Student: Which surface does this nanobody cover on its target, a peptidase S24/S26A/S26B/S26C domain-containing protein?

Target sequence: MRLQLPLFAVAVHGPSMAPTLRTGDALVVHRTRRVRTGDVVVATFRSRPGLLVVKRALREQDGGWWIQGDNEFVTDDSRAFGVADVLGRVVFRYWPRPGKLG

Starting nanobody: QVQLVESGGGVVQPGRSLRLSCAASGFTFYASTFGWYRQAPGKQRELVARIFPLADYGNYADSVKGRFTISRDNSKNTMYLQMNSLKPEDTAVYYCAATDGIGDYDDPDHWGQGTQVTVSS

Modelled complex:
């Protein structure tokens, strides 16, 4: 059995999670598929398997999650691409300013 | 200043292997998405393989699945493409590319200058 570290880091690229997260924010992510409504997640859309995104999980759907960005002006999320498969849950932003996610 | 420097290209016979390397500097390597792209003469540049900040998570073009493996070594700020069972149709210029993180776009922010791979009998 492979021991796998449960945490990893990512940087945010793009505007879809503003004002919660902004381009250049560095995040700690827990590698897990088990998340709850309201969590910020790292996921991939089933319809776009070549892109890894950061979005908010709104509801379970079809064995995956309906996810949306926090930025009201950016709708390139499940509204456009449908259900996503979750790869991890964002625990907190550690750079540039450490903080919990709302 | 961001720099991506490829190495490891060359001329090989079909069925042989090559390992490409991409040394990266000037940004946060461990939190970035990396990819290898290739462009054969007269063709559009295509994604070959991509690796995300999640260790060992990536995706591959159908034409290279099972033959190519992308990997990263965060301690050396270096990404690799192991190319096994090479075929003449793999002949192309191979480019290392990076996206600063993960998110809304899959277009790379940074590109290397390319390394030639030629597979011929």
């Amino acid at each position: 059995m492979r021991l796998q570290l449960p945490l990893f880091a990512v940087a945010v690229h793009g505007p879809s999670m503003a004002p919660t997260l902004r381009t250049g924010d560095a995040l700690v992510v827990h590698r897990t598929r088990r998340v709850r409504t309201g969590d910020v997640v790292v996921a991939t859309f089933r319809s776009r398997p070549g892109l890894l995104v950061v979005k908010r999980a709104l509801r379970e759907q079809d064995g995956g999650w309906w996810i949306q960005g926090d930025n009201e002006f950016v709708t390139d999320d499940s509204r456009a691409f449908g259900v996503a498969d979750v790869l991890g849950r964002v625990v907190f932003r550690y750079w540039p300013r450490p903080g919990k996610l709302g | 200043q961001v720099q991506l420097v490829e190495s490891g290209g060359g001329v090989v016979q079909p069925g042989r292997s090559l390992r490409l390397s991409c040394a990266a500097s000037g940004f946060t390597f461990y939190a970035s998405t990396f990819g290898w792209y290739r462009q054969a003469p007269g063709k559009q540049r295509e994604l070959v393989a991509r690796i995300f900040p999640l260790a060992d998570y990536g995706n591959y073009a159908d034409s290279v699945k099972g033959r190519f493996t992308i990997s990263r070594d965060n301690s050396k700020n270096t990404m690799y493409l192991q190319m096994n069972s090479l075929k003449p149709e793999d002949t192309a210029v191979y480019y290392c590319a990076a996206t600063d993180g993960i998110g809304d776009y899959d277009d790379p922010d940074h590109w290397g200058q390319g390394t030639q791979v030629t597979v011929s009998s």

Tutor: It covers a largely hydrophobic patch of strands and the more polar loops beside it. The structures and binding effects are all predictions, and may be mistaken. Numbering runs sequentially along each chain, not by an antibody scheme, and each mutant is compared with the parent, the best design so far.

Student: In the binder's CDR3, Ile102 rests against target Val10, Val42, Leu52 and Val54, with backbone hydrogen bonds to Ala11 and His13. What does I102Y do?

Tutor: It is expected to reduce affinity sharply, and no reliable binding mode emerges. Tyrosine is probably too bulky and polar for this aliphatic pocket.

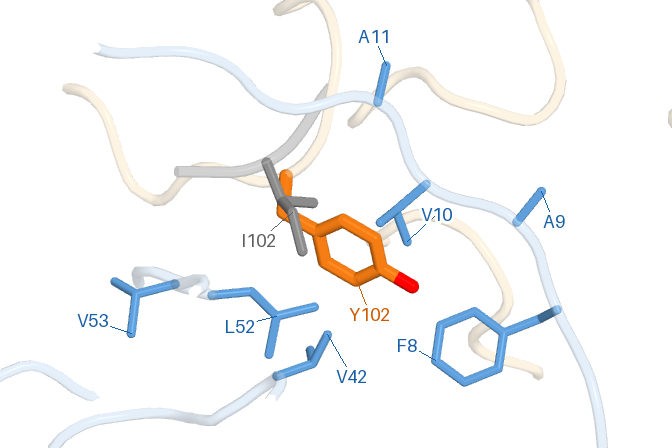
I102Y is overlaid on the parent's pose, with the old side chain gray, the new one orange, and target residues including Val10, Val42 and Leu52 blue. Each close-up shows one of several predicted models, with close polar atoms joined by dashes; the text counts only contacts that most of the models share.

Student: Binder Arg50 hydrogen-bonds to the backbone of target Gly50, and binder Gly103 to that of target Leu52. What about R50S+G103A?

Tutor: A large reduction in affinity is expected. The nanobody cannot be placed with confidence; losing arginine may matter, but this pair cannot separate the two mutations.

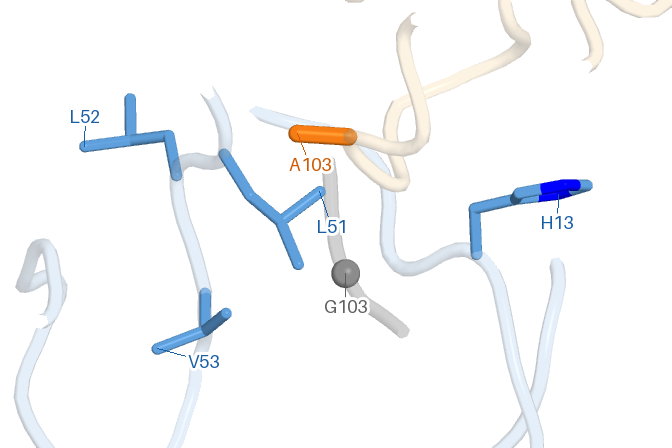
G103A is overlaid on the parent's pose near target His13, Leu52 and Val53.

Student: A31K+I102F revisits the pocket and also changes binder Ala31, which touches target Val10 and Ala11 and pairs with the latter's backbone. How does it fare?

Tutor: It is expected to reduce affinity greatly, leaving no trustworthy pose. A ring may again crowd the pocket, though a charged lysine against nonpolar neighbors could also hurt.

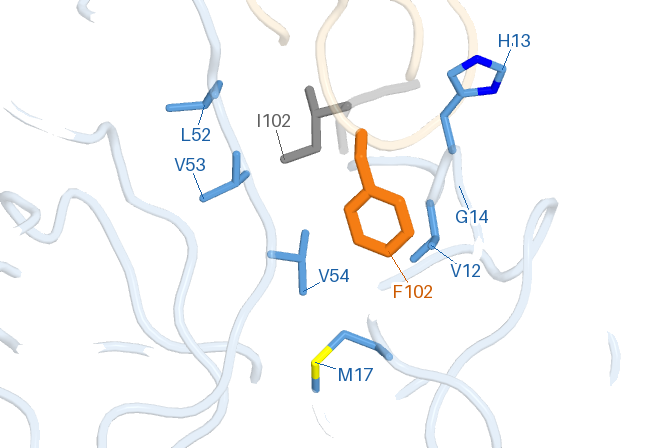
I102F is overlaid on the parent's pose among target Val12, His13, Leu52 and Val54.

Student: And A31V+L54I? Binder Ala31 has those same contacts, while Leu54 in CDR2 leans on target Phe8 and Leu87.

Tutor: This mutant is expected to enhance affinity greatly and becomes the parent. Val31 keeps alanine's contacts and adds target Ala9, while Ile54 meets target Phe8, Val10 and Val42. Both branched side chains plausibly fit the hydrophobic strands more closely, though neither can be credited alone.

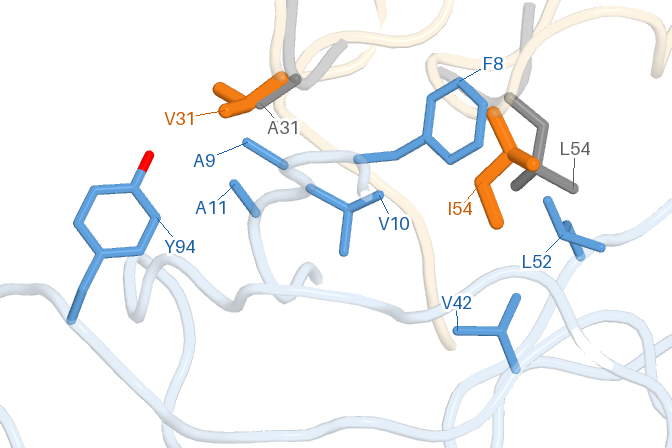
A31V+L54I is shown with target Phe8, Ala9, Val10, Ala11 and Val42.

Student: In CDR3, Gly101 only grazes target Ala11 and His13, and binder Asp106 grazes target Leu51. What happens with G101L+D106E?

Tutor: Expected affinity is much reduced, and the complex becomes uncertain. Such light contacts don't explain that; perhaps the loop needs glycine's smallness or flexibility, although the glutamate may contribute.

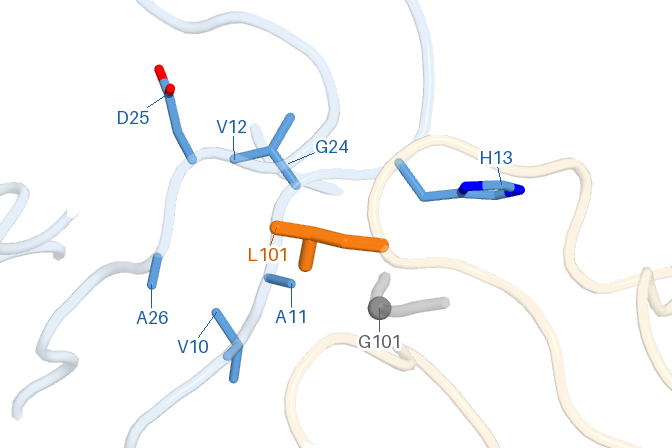
G101L is overlaid on the parent's pose beside target Ala11, Val12 and His13.

Student: What of D56E+Y57L in CDR2? Asp56 brushes target Arg31, and binder Tyr57 lies against target Thr44, Leu52 and Leu87.

Tutor: The pair is expected to reduce affinity. Glu56 holds no lasting contact, Leu57 scarcely reaches target Leu87, and binder Ala55 loses its packing against target Phe8. Leucine probably cannot cover the surface that the ring does.

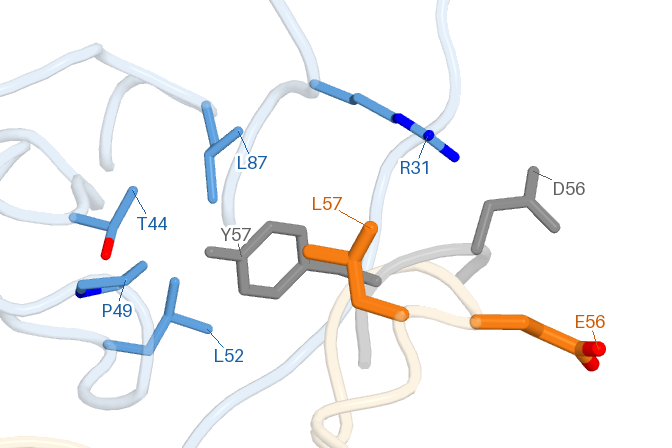
D56E+Y57L appears with target Arg31, Thr44, Leu52 and Leu87.

Student: Suppose R50L alone replaces the binder arginine that bonds to target Gly50?

Tutor: That is expected to reduce affinity severely. No dependable pose remains, suggesting that this CDR2 position suits a long polar side chain better than a hydrophobic one.

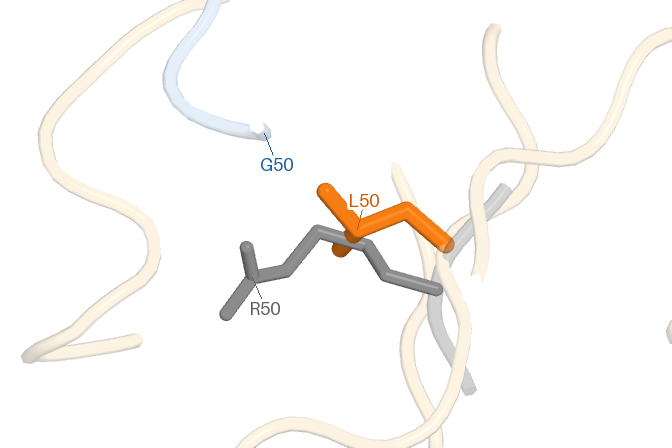
R50L is shown beside target Gly50.

Student: Binder Phe34 has no consistent target contact, while Phe52 sits against target Leu51 and Leu52. How about F34M+F52Y?

Tutor: Enhanced affinity is expected, so both mutations enter the parent. Tyr52 keeps the packing and adds a hydrogen bond to target Leu52's backbone, a plausible source of the gain, though Met34, still off the interface, could act indirectly. Nearby contacts shift, and binder Arg50 and Gly103 lose their hydrogen bonds, so that single bond may not be all arginine offers.

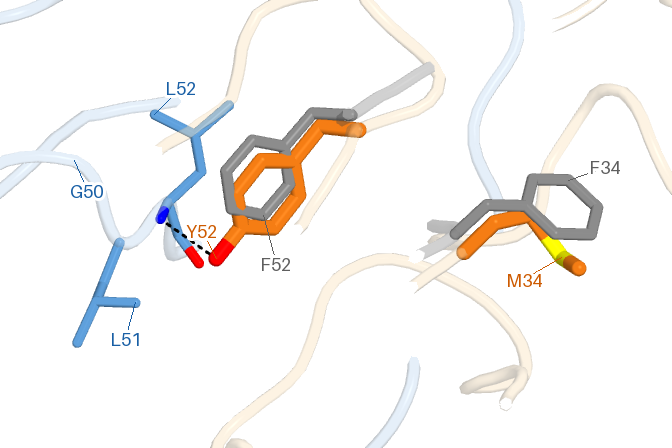
F34M+F52Y is drawn with target Gly50, Leu51 and Leu52.

Student: Binder Ala55 now touches target Phe8 and Arg31, and binder Gly103 skims target His13, Leu52 and Val53. What does A55G+G103L give?

Tutor: It is expected to reduce affinity substantially. Gly55 hardly reaches its partners. Leu103 meets target His13, but binder Asp104 stops packing against target Pro15 and Ser16. The missing methyl group, a loop displaced by leucine, or both could be responsible.

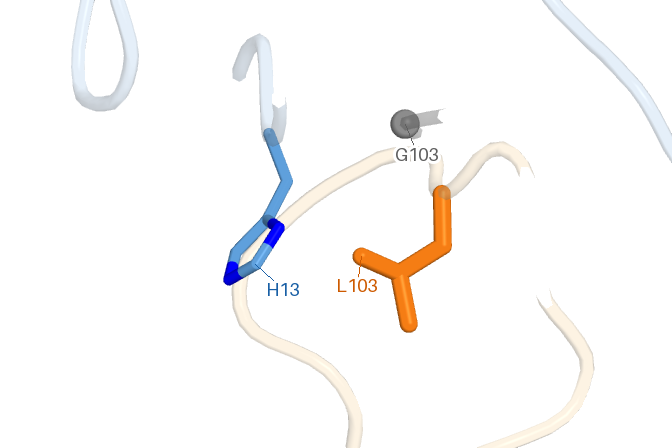
G103L is shown next to target His13.

Student: And Y52K, at the binder tyrosine that covers target Leu51 and Leu52 and bonds to the backbone there?

Tutor: A steep reduction in affinity is expected, with no convincing docked arrangement. Lysine can donate hydrogen bonds, but these leucines presumably favor the flat nonpolar face that phenylalanine and tyrosine share.

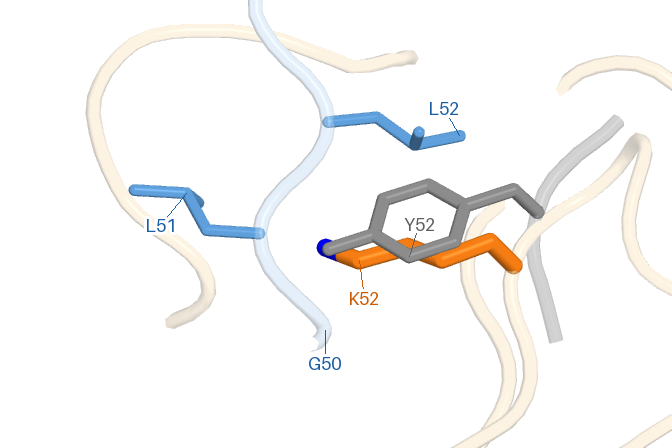
Y52K appears alongside target Gly50, Leu51 and Leu52.

Student: Binder Thr99 touches target His13. Binder Asp104 lies along target Gly14, Pro15 and Ser16, hydrogen-bonds to His13 and Ser16, and forms a salt bridge with Lys55. What about T99A+D104S?

Tutor: Together they are expected to reduce affinity strongly, and the new contacts are too uncertain to describe. Serine cannot form the salt bridge, a likely cost, but trimming threonine may add to it.

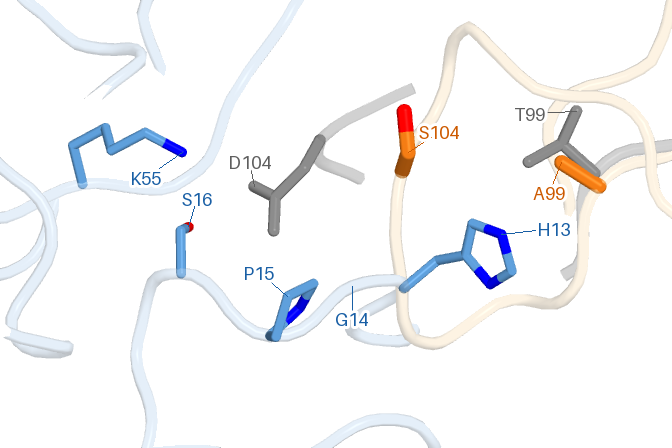
T99A+D104S is overlaid on the parent's pose near target His13, Ser16 and Lys55.

Student: In CDR1, Val31 spans target Ala9, Val10 and Ala11. How does V31L compare?

Tutor: Leucine is expected to reduce affinity. It keeps the same partners and backbone bond, so its own contacts don't explain the drop. Binder Ile54 loses target Leu87 amid other shifts, hinting that the longer side chain changes how the nanobody sits.

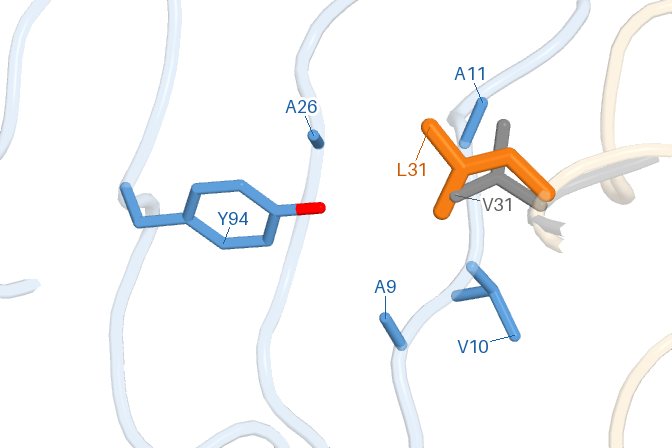
V31L is shown with target Ala9, Val10, Ala11 and Tyr94.

Student: What about A55Y+D104T, changing the binder's alanine beside target Phe8 and Arg31, and its aspartate bonded to target Ser16 and Lys55?

Tutor: Expected affinity is heavily reduced, without a credible pose. Threonine, like serine, lacks the negative charge, and tyrosine may be too large for alanine's place; either could account for it.

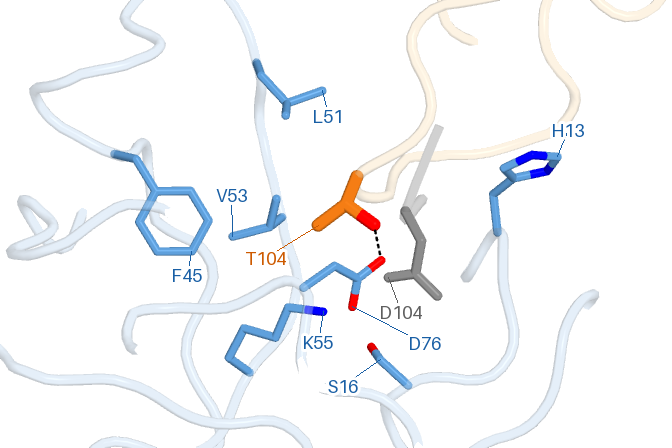
D104T appears among target His13, Ser16, Lys55 and Asp76.

Student: Tyr30 in CDR1 contacts target Ala9 and hydrogen-bonds to target Tyr94. What follows from Y30F?

Tutor: The mutation is expected to reduce affinity. The ring still touches Ala9, but the hydrogen bond disappears, which suggests that the hydroxyl itself contributes.

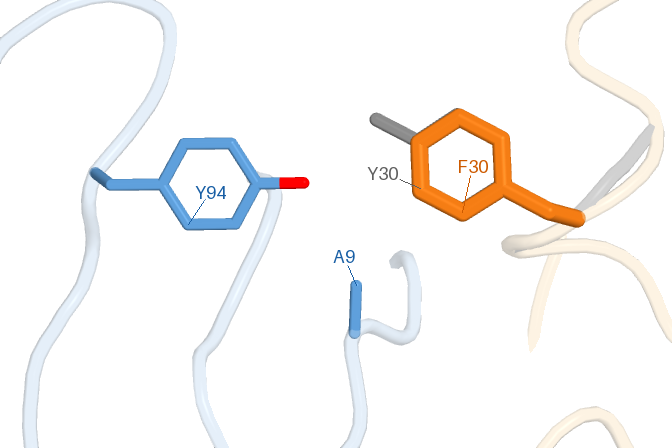
Y30F is drawn beside target Ala9 and Tyr94.

Student: Binder Ile54 currently sits among target Phe8, Val29 and Leu87. And I54T?

Tutor: Here a large reduction in affinity is expected. Thr54 retains only Phe8 of those partners and gains a hydrogen bond to target Arg31, while binder Ala55 loses its Phe8 contact. The polar bond apparently cannot repay the lost hydrophobic packing.

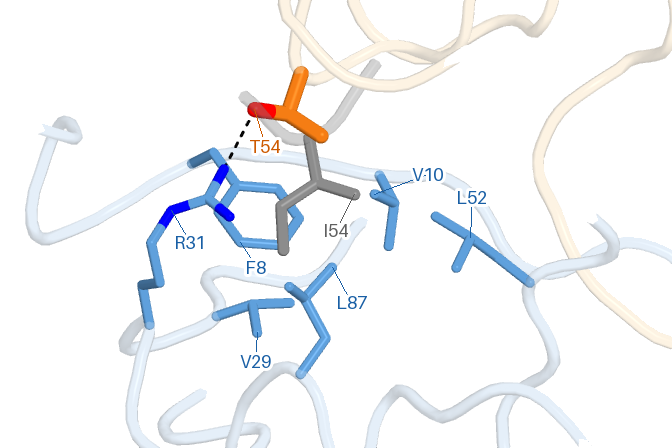
I54T is shown with target Phe8, Val29, Arg31 and Leu87.

Student: What does G103S do, where the binder's glycine lightly touches target His13, Leu52 and Val53?

Tutor: It is expected to enhance affinity and is kept. Ser103 settles against target His13, and binder Arg50, Asp104 and Tyr105 gain hydrogen bonds to target Gly50, Arg48 and Asp76, respectively. Asp104 gives up its backbone bond to target His13 and its packing against Gly14 and Pro15. A small polar side chain seems to reseat the loop favorably, so the earlier pairs don't show that glycine is required here.

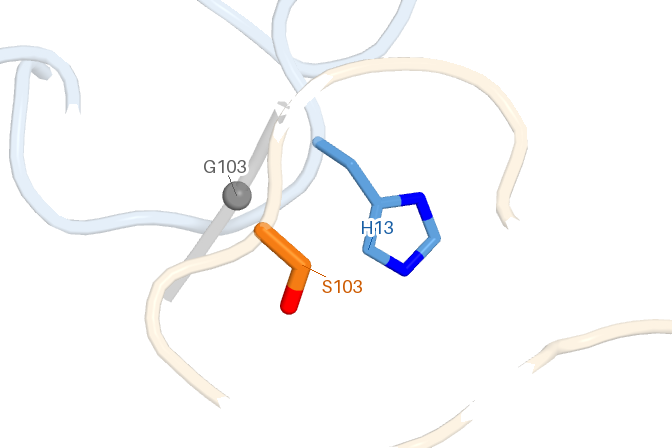
G103S appears next to target His13.

Student: Which design comes out best overall?

Tutor: The one carrying A31V+F34M+F52Y+L54I+G103S, a combination expected to enhance affinity greatly over the start, with a confidently modelled interface.

Its sequence is: QVQLVESGGGVVQPGRSLRLSCAASGFTFYVSTMGWYRQAPGKQRELVARIYPIADYGNYADSVKGRFTISRDNSKNTMYLQMNSLKPEDTAVYYCAATDGISDYDDPDHWGQGTQVTVSS

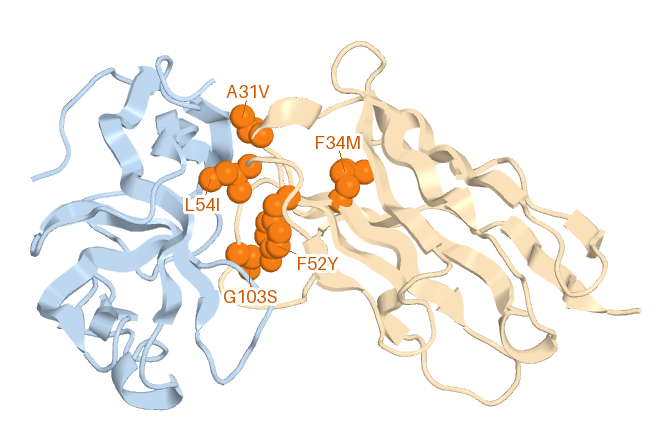
The whole final complex has the target pale blue, the binder pale orange, and the side chains that differ from the start as orange spheres.

Student: So what does this target want from a binder?

Tutor: The predictions favor closely fitting aliphatic side chains against the strands: binder Val31, Ile54 and Ile102, with backbone pairing from positions 31 and 102. Around them they favor tyrosines, at 30 and 52 for packing plus a hydrogen bond, and at 57 for broad coverage. Toward the target's loops they favor binder Arg50, a small serine at 103, and Asp104 facing target Ser16 and Lys55.

They disfavor tyrosine at binder position 102, leucine at 31 or 50, lysine at 52, threonine at 54 and phenylalanine at 30. Removing the ring at 57 or the charge at 104, replacing Ala55, and adding bulk at 101 or 103 also look unfavorable, though that evidence comes only from paired mutations.